Student: An arginine stands out at this site, beside a patch of leucines and a methionine. The target is DNA gyrase subunit A from Micrococcaceae, possibly just one domain: MNHDERQLREELSILEALLQAMDRRGEVFQAIEDSEDVDEAIQRVGQLLGVGAIESRAVLDLQARRLTRDQRRKSAFRANELRSLLLNDL

The starting design is an 87-residue minibinder: DEEFRRASERFRQAREEGDPERKAEALRALIRLMREALERGDYDRAEEIFDTTYDGFPPADKDPETREAIAEFFRLYIALLKAKKNQ

In silico complex, binder last:
Amino acid sequence: MNHDERQLREELSILEALLQAMDRRGEVFQAIEDSEDVDEAIQRVGQLLGVGAIESRAVLDLQARRLTRDQRRKSAFRANELRSLLLNDL
Amino acid sequence: DEEFRRASERFRQAREEGDPERKAEALRALIRLMREALERGDYDRAEEIFDTTYDGFPPADKDPETREAIAEFFRLYIALLKAKKNQ
Repeated sequence: MNHDERQLREELSILEALLQAMDRRGEVFQAIEDSEDVDEAIQRVGQLLGVGAIESRAVLDLQARRLTRDQRRKSAFRANELRSLLLNDL
Repeated sequence: DEEFRRASERFRQAREEGDPERKAEALRALIRLMREALERGDYDRAEEIFDTTYDGFPPADKDPETREAIAEFFRLYIALLKAKKNQ
């Protein structure tokens, strides 16, 4: 046994990395900002959190989702602002 | 969509009120919805639920029930990543 145990250990390692990254968001963000490409970001985040490349990729995906969410929020805020202005002109 | 909107609103309100029990309850409702989406293969929906919920996570929540719900939420996130990798 073996395959199932290995999978569970991998999942636990990724989970722990995600929780650590959430607690250390500023450090993770800085490591990504200091990087010139994805491969460097994987290495810097892995070094920072004491984890391997698989865990680092999961952390990077989590950070990318936050940036995308923030951009969507900015767009929605701007749309609401324009809607408000248009209603006032009615 | 209605269940998702109501659970998201409950989570937002519990955060503003500082009520850790209601916060954990709202998170568990969102977890159920995300799990159900994953089980039926609706990865776009699961992703939407995750992104919306994660946007509201406090930076360093120390409440044990909330942290346990967050850990379960990240387990679903890991499942989502694996499912998308196999597409």

How does it meet that arginine?

Tutor: Binder helix 3 forms salt bridges to it, target R65, through E47 and D51, while F50 packs against it. Helix 4 lays F74, Y77 and I78 across the hydrophobic patch around target L18. All structures and binding effects here are computed, not measured.

Student: What happens with D51P and F74Y in the binder?

Tutor: They are predicted to be very damaging, leaving no reliable bound arrangement. Proline removes the charge that paired with target R65 and may distort helix 3, while tyrosine brings a hydroxyl toward the target's leucines and M22. Either could be responsible.

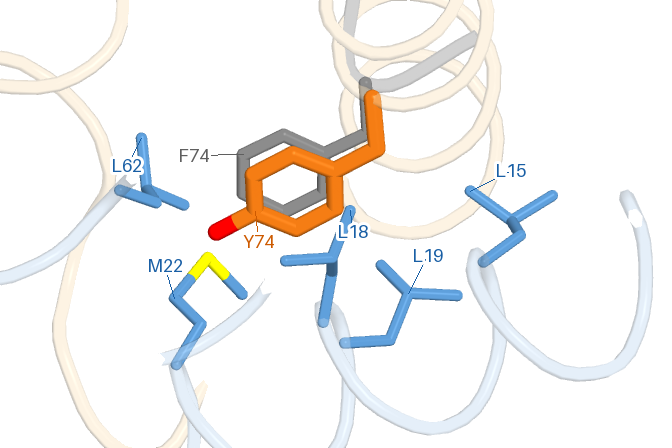
F74Y beside target L15, L18, L19, M22 and L62, with the old side chain gray, the new one orange and target residues blue. Only one of the repeated predictions is pictured each time, with dashes for its possible hydrogen bonds; the text follows the consensus of the predictions, so the two can differ.

Student: And A71G, L80A and L81N in helix 4?

Tutor: The variant is much less likely to bind, by the model, and its placement is uncertain. A71 rested on target L19, but L81 only grazed target R65 and L80 had no lasting contact. The binder's own helix may be destabilized.

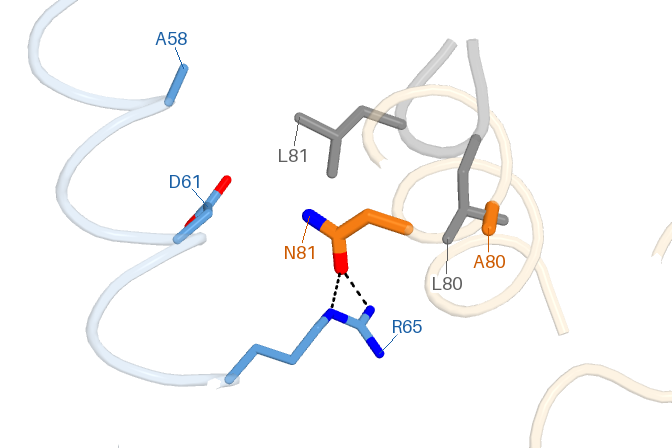
L81N and L80A, with target A58, D61 and R65.

Student: What about Y54V and D55G in helix 3?

Tutor: The predicted effect is positive, making this the running best. Position 54 leaves target L62, stays against R66 and adds a backbone hydrogen bond to it. Glycine gives up a salt bridge to target R73, and helix 4 loses some packing, but binder F57 and P59 now meet target M22 and R25, respectively. Smaller residues may let that loop settle closer.

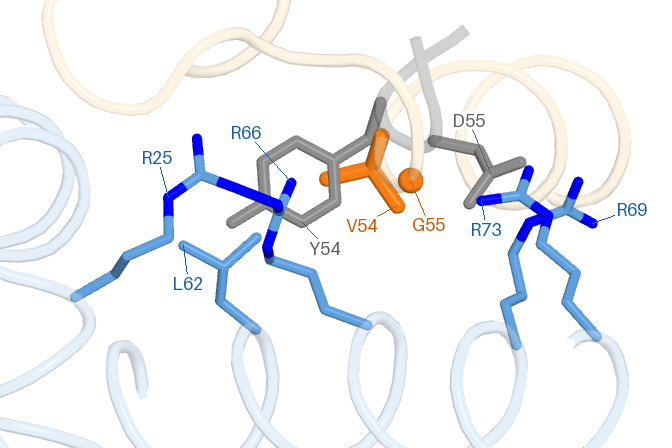
Y54V and D55G, with target R25, L62, R66, R69 and R73.

Student: How do Y77F and I78A fare on that background?

Tutor: They are predicted to diminish binding sharply, and no convincing complex emerges. Phenylalanine cannot make Y77's hydrogen bond to target D61, and alanine probably cannot fill I78's place against target E11, I14, L15 and L18.

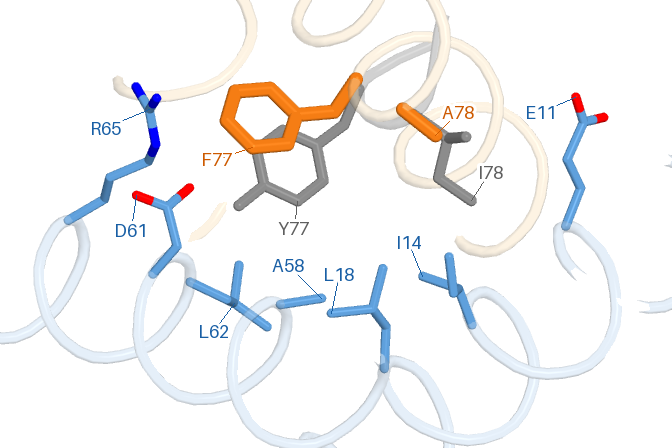
Y77F and I78A laid onto the earlier pose, with target E11, I14, L18 and D61.

Student: What of E47D, R67Q and L81F?

Tutor: The predicted effect is strongly negative. D47 retains the salt bridge to target R65 without the packing, and Q67, in helix 4, loses the bridge to target D23. F81 gains packing on target R57 and A58, apparently too little to compensate.

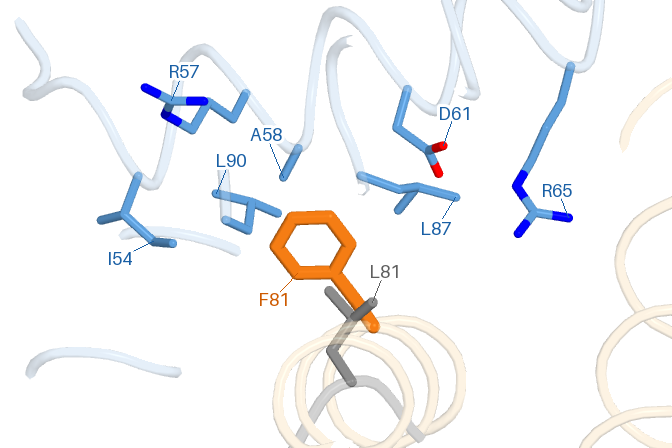
L81F, with target R57, A58, D61 and R65.

Student: And E47V with F57I?

Tutor: This variant is less likely to bind, by the model. Valine loses the salt bridge and scarcely reaches target R65. I57 still contacts target M22, but the backbone hydrogen bond to target R25 disappears. Either polar loss could matter.

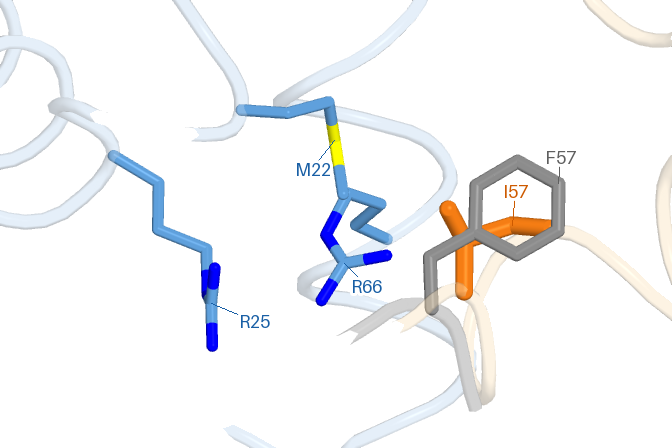
F57I, with target M22, R25 and R66.

Student: Suppose F57I comes with V54Y instead?

Tutor: That is predicted to be very harmful. Tyrosine packs against target M22, L62 and R66, yet the backbone hydrogen bonds to target R66 and R25 both vanish. Its bulk may hold the binder's backbone away.

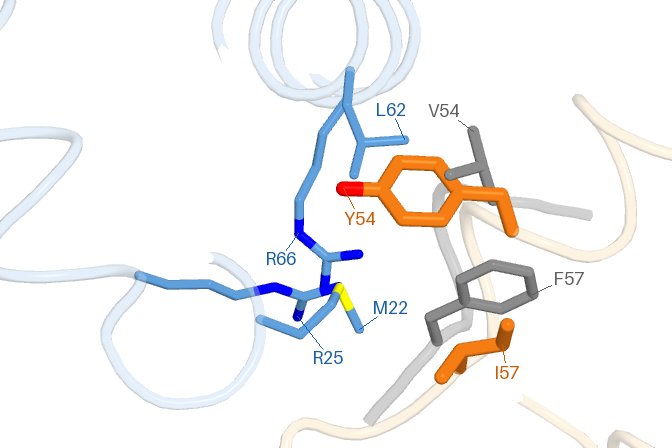
V54Y and F57I, with target M22, R25, L62 and R66.

Student: What do E47Y, P59N and Y77I do?

Tutor: They are predicted to diminish binding greatly, with no dependable pose. The original residues paired with target R65, rested on R25 and covered L18, respectively, so the cause could lie in several places.

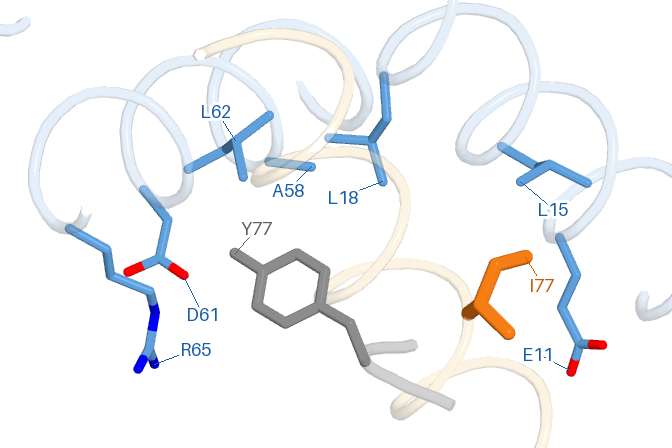
Y77I laid onto the earlier pose, with target L18, D61, L62 and R65.

Student: How about F4L with V54Y?

Tutor: Binding is far less likely, by the model, which cannot place the binder confidently. F4, in helix 1, had no persistent target contact but may support the fold. Tyrosine may crowd the spot where V54 met target R66.

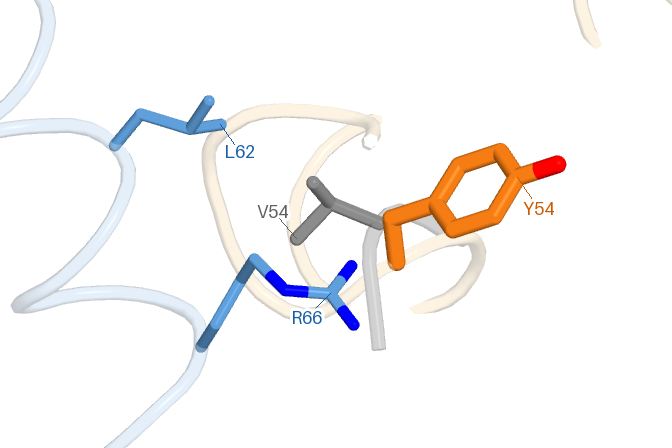
V54Y laid onto the earlier pose, with target L62 and R66.

Student: And G55Y with Y77D?

Tutor: The pair is predicted to be severely damaging, and the complex is unresolved. G55 only brushed target R66, R69 and R73, though there may be little room for tyrosine. Aspartate replaces a ring on target L18 with a charge that target D61 could repel.

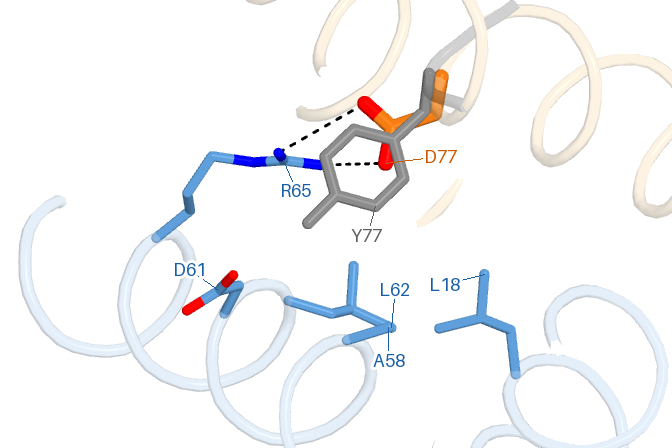
Y77D, with target L18, A58, D61, L62 and R65.

Student: What follows from V54I, P59M and Y77I?

Tutor: A large negative effect is predicted, without a trustworthy pose. Losing the ring against target L18 and R65 is a recurring suspect, but the residues facing target R66 and R25 change too.

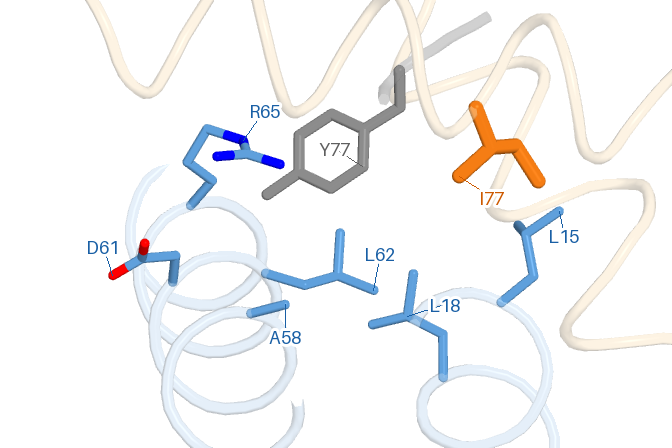
Y77I, with target L15, L18, D61, L62 and R65.

Student: What about E47D, R67M and R75Y?

Tutor: They are predicted to be harmful. D47 again pairs with target R65 without packing, methionine forfeits the salt bridge to target D23, and Y75 only skims target L15, where arginine packed. New contacts elsewhere, including binder I70 on target M22, seem insufficient.

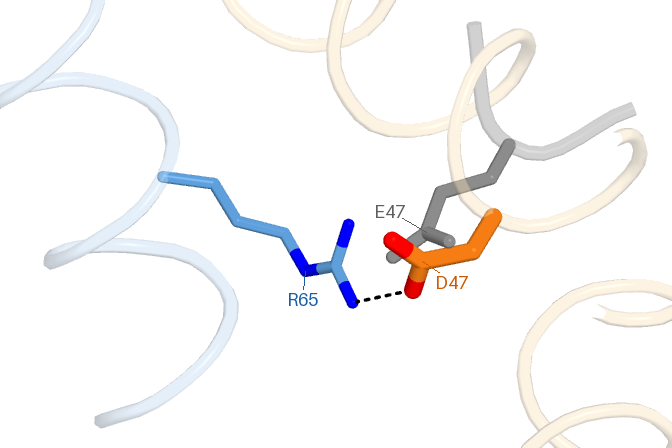
E47D, with target R65.

Student: And Y77F with K82R?

Tutor: These are predicted to boost binding, and both join the running best. F77 loses the hydrogen bond to target D61 but packs against target L18, D61, L62 and R65. Further along helix 4, position 82 switches its salt bridge from target E11 to E10. The hydroxyl thus looks dispensable, which points to I78A in the earlier pairing with Y77F.

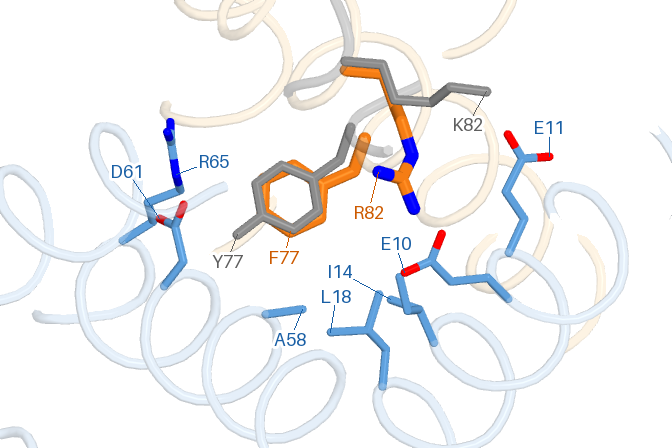
Y77F and K82R, with target E10, E11, L18, D61 and R65.

Student: How do V54E, P58E and I78Y compare with that?

Tutor: They are predicted to be highly damaging. E54 gains salt bridges to target R25, R66 and R69, but the loop loses its backbone hydrogen bond and packing with R25. Y78 keeps target I14 while losing L15 and L18. Added charge pairs apparently cannot replace that fit.

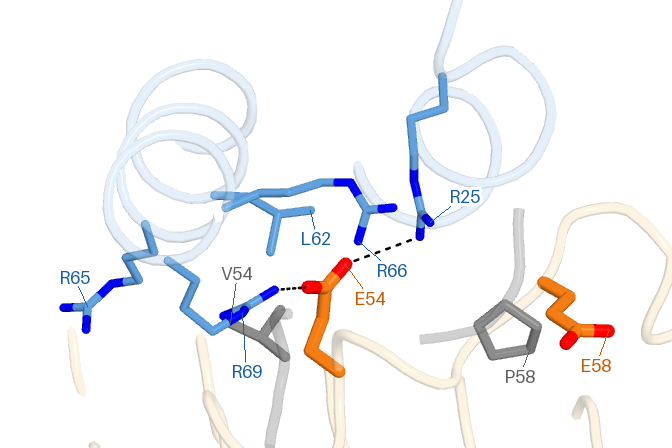
V54E and P58E, with target R25, L62, R66 and R69.

Student: What happens with F57E and R67N?

Tutor: The variant is much less likely to bind, by the model, and finds no clear docking position. Glutamate is probably a poor partner for hydrophobic target M22, and asparagine lacks the charge that paired with target D23.

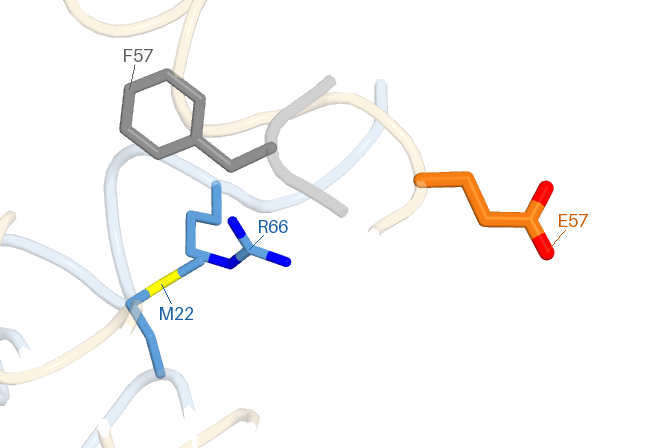
F57E laid onto the earlier pose, with target M22 and R66.

Student: And P59Q, R67M and L81A?

Tutor: The predicted effect is strongly negative. Q59 keeps contact with target R25, as A81 does with target L90. Likelier causes are the lost salt bridge from position 67 to target D23 and the lost backbone hydrogen bond from binder V54 to target R66.

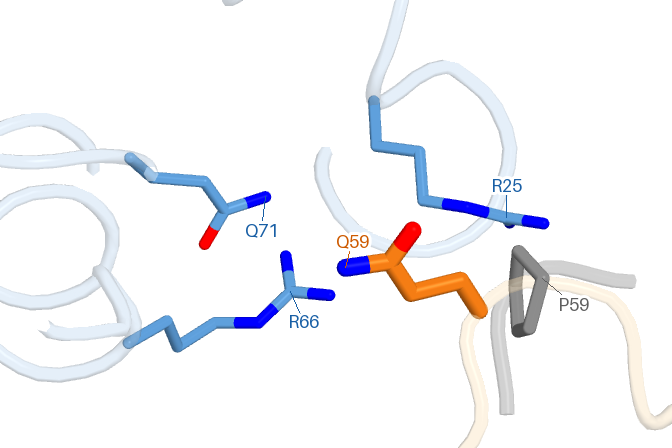
P59Q, with target R25, R66 and Q71.

Student: What about L30I, F57I and D61E in the binder?

Tutor: Together they are predicted to be advantageous, giving a new running best. I57 stays on target M22, its backbone hydrogen bond moving from target R25 to R66, and binder A60 now bonds backbone to backbone with M22. In the same loop, E61 just brushes target D23, while I30, in helix 2, has no steady contact. The loop may sit better, but F57I also appears in two poorer variants, so it cannot take the credit alone.

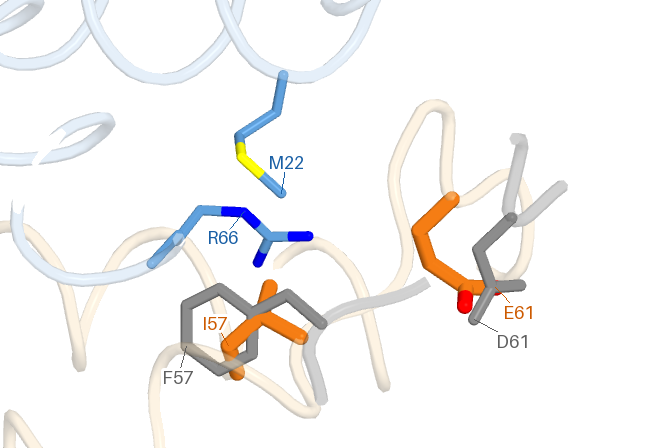
F57I and D61E, with target M22 and R66.

Student: And E47D with R75K?

Tutor: These conservative substitutions are predicted to be very harmful. K75 still lies against target L15. D47 keeps its salt bridge but stops packing on target R65, and binder K84 now brings a like charge near that arginine. Glutamate's extra length may matter, though E47D never appears alone.

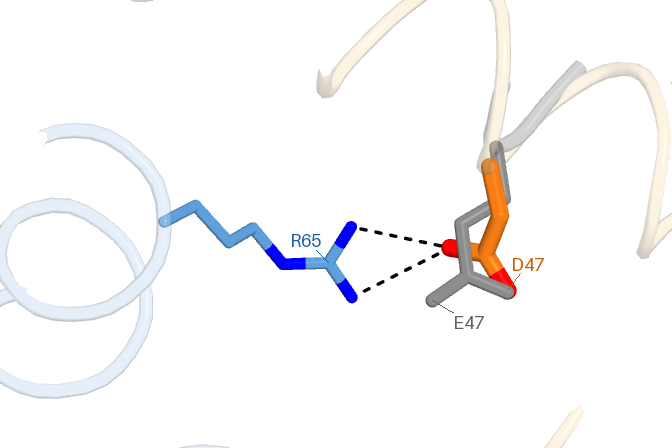
E47D, with target R65.

Student: Which design is best overall?

Tutor: The one carrying L30I, Y54V, D55G, F57I, D61E, Y77F and K82R. By the model, it has a confident interface and is far more likely to bind than the start: DEEFRRASERFRQAREEGDPERKAEALRAIIRLMREALERGDYDRAEEIFDTTVGGIPPAEKDPETREAIAEFFRLFIALLRAKKNQ

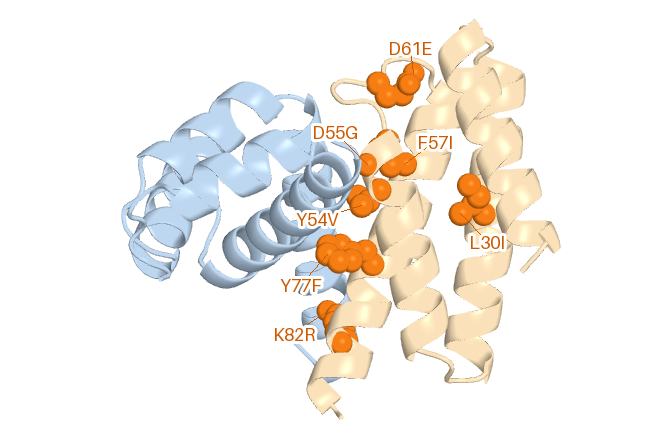
The final complex, with the target pale blue, the binder pale orange and side chains that differ from the start as orange spheres.

Student: So what does this target want from a binder?

Tutor: The predictions favor a hydrophobic face on helix 4, with phenylalanines at 74 and 77, isoleucine at 78 and alanine at 71 covering the target's leucine patch, and R75 lying on target L15. Complementary charges surround it: binder E47 and D51, supported by F50, hold target R65, binder R67 meets target D23, and binder R82 reaches target E10 and E11. They also favor compact V54 and G55, followed by a loop that sets I57 on target M22 and P59 on target R25, with backbone hydrogen bonds to target R66 and M22.

They disfavor shortening or neutralizing binder E47, removing the charge at 67, losing the ring at 77, resizing I78 and putting bulk at 54. Because every variant combines substitutions, these preferences for individual positions remain inferences.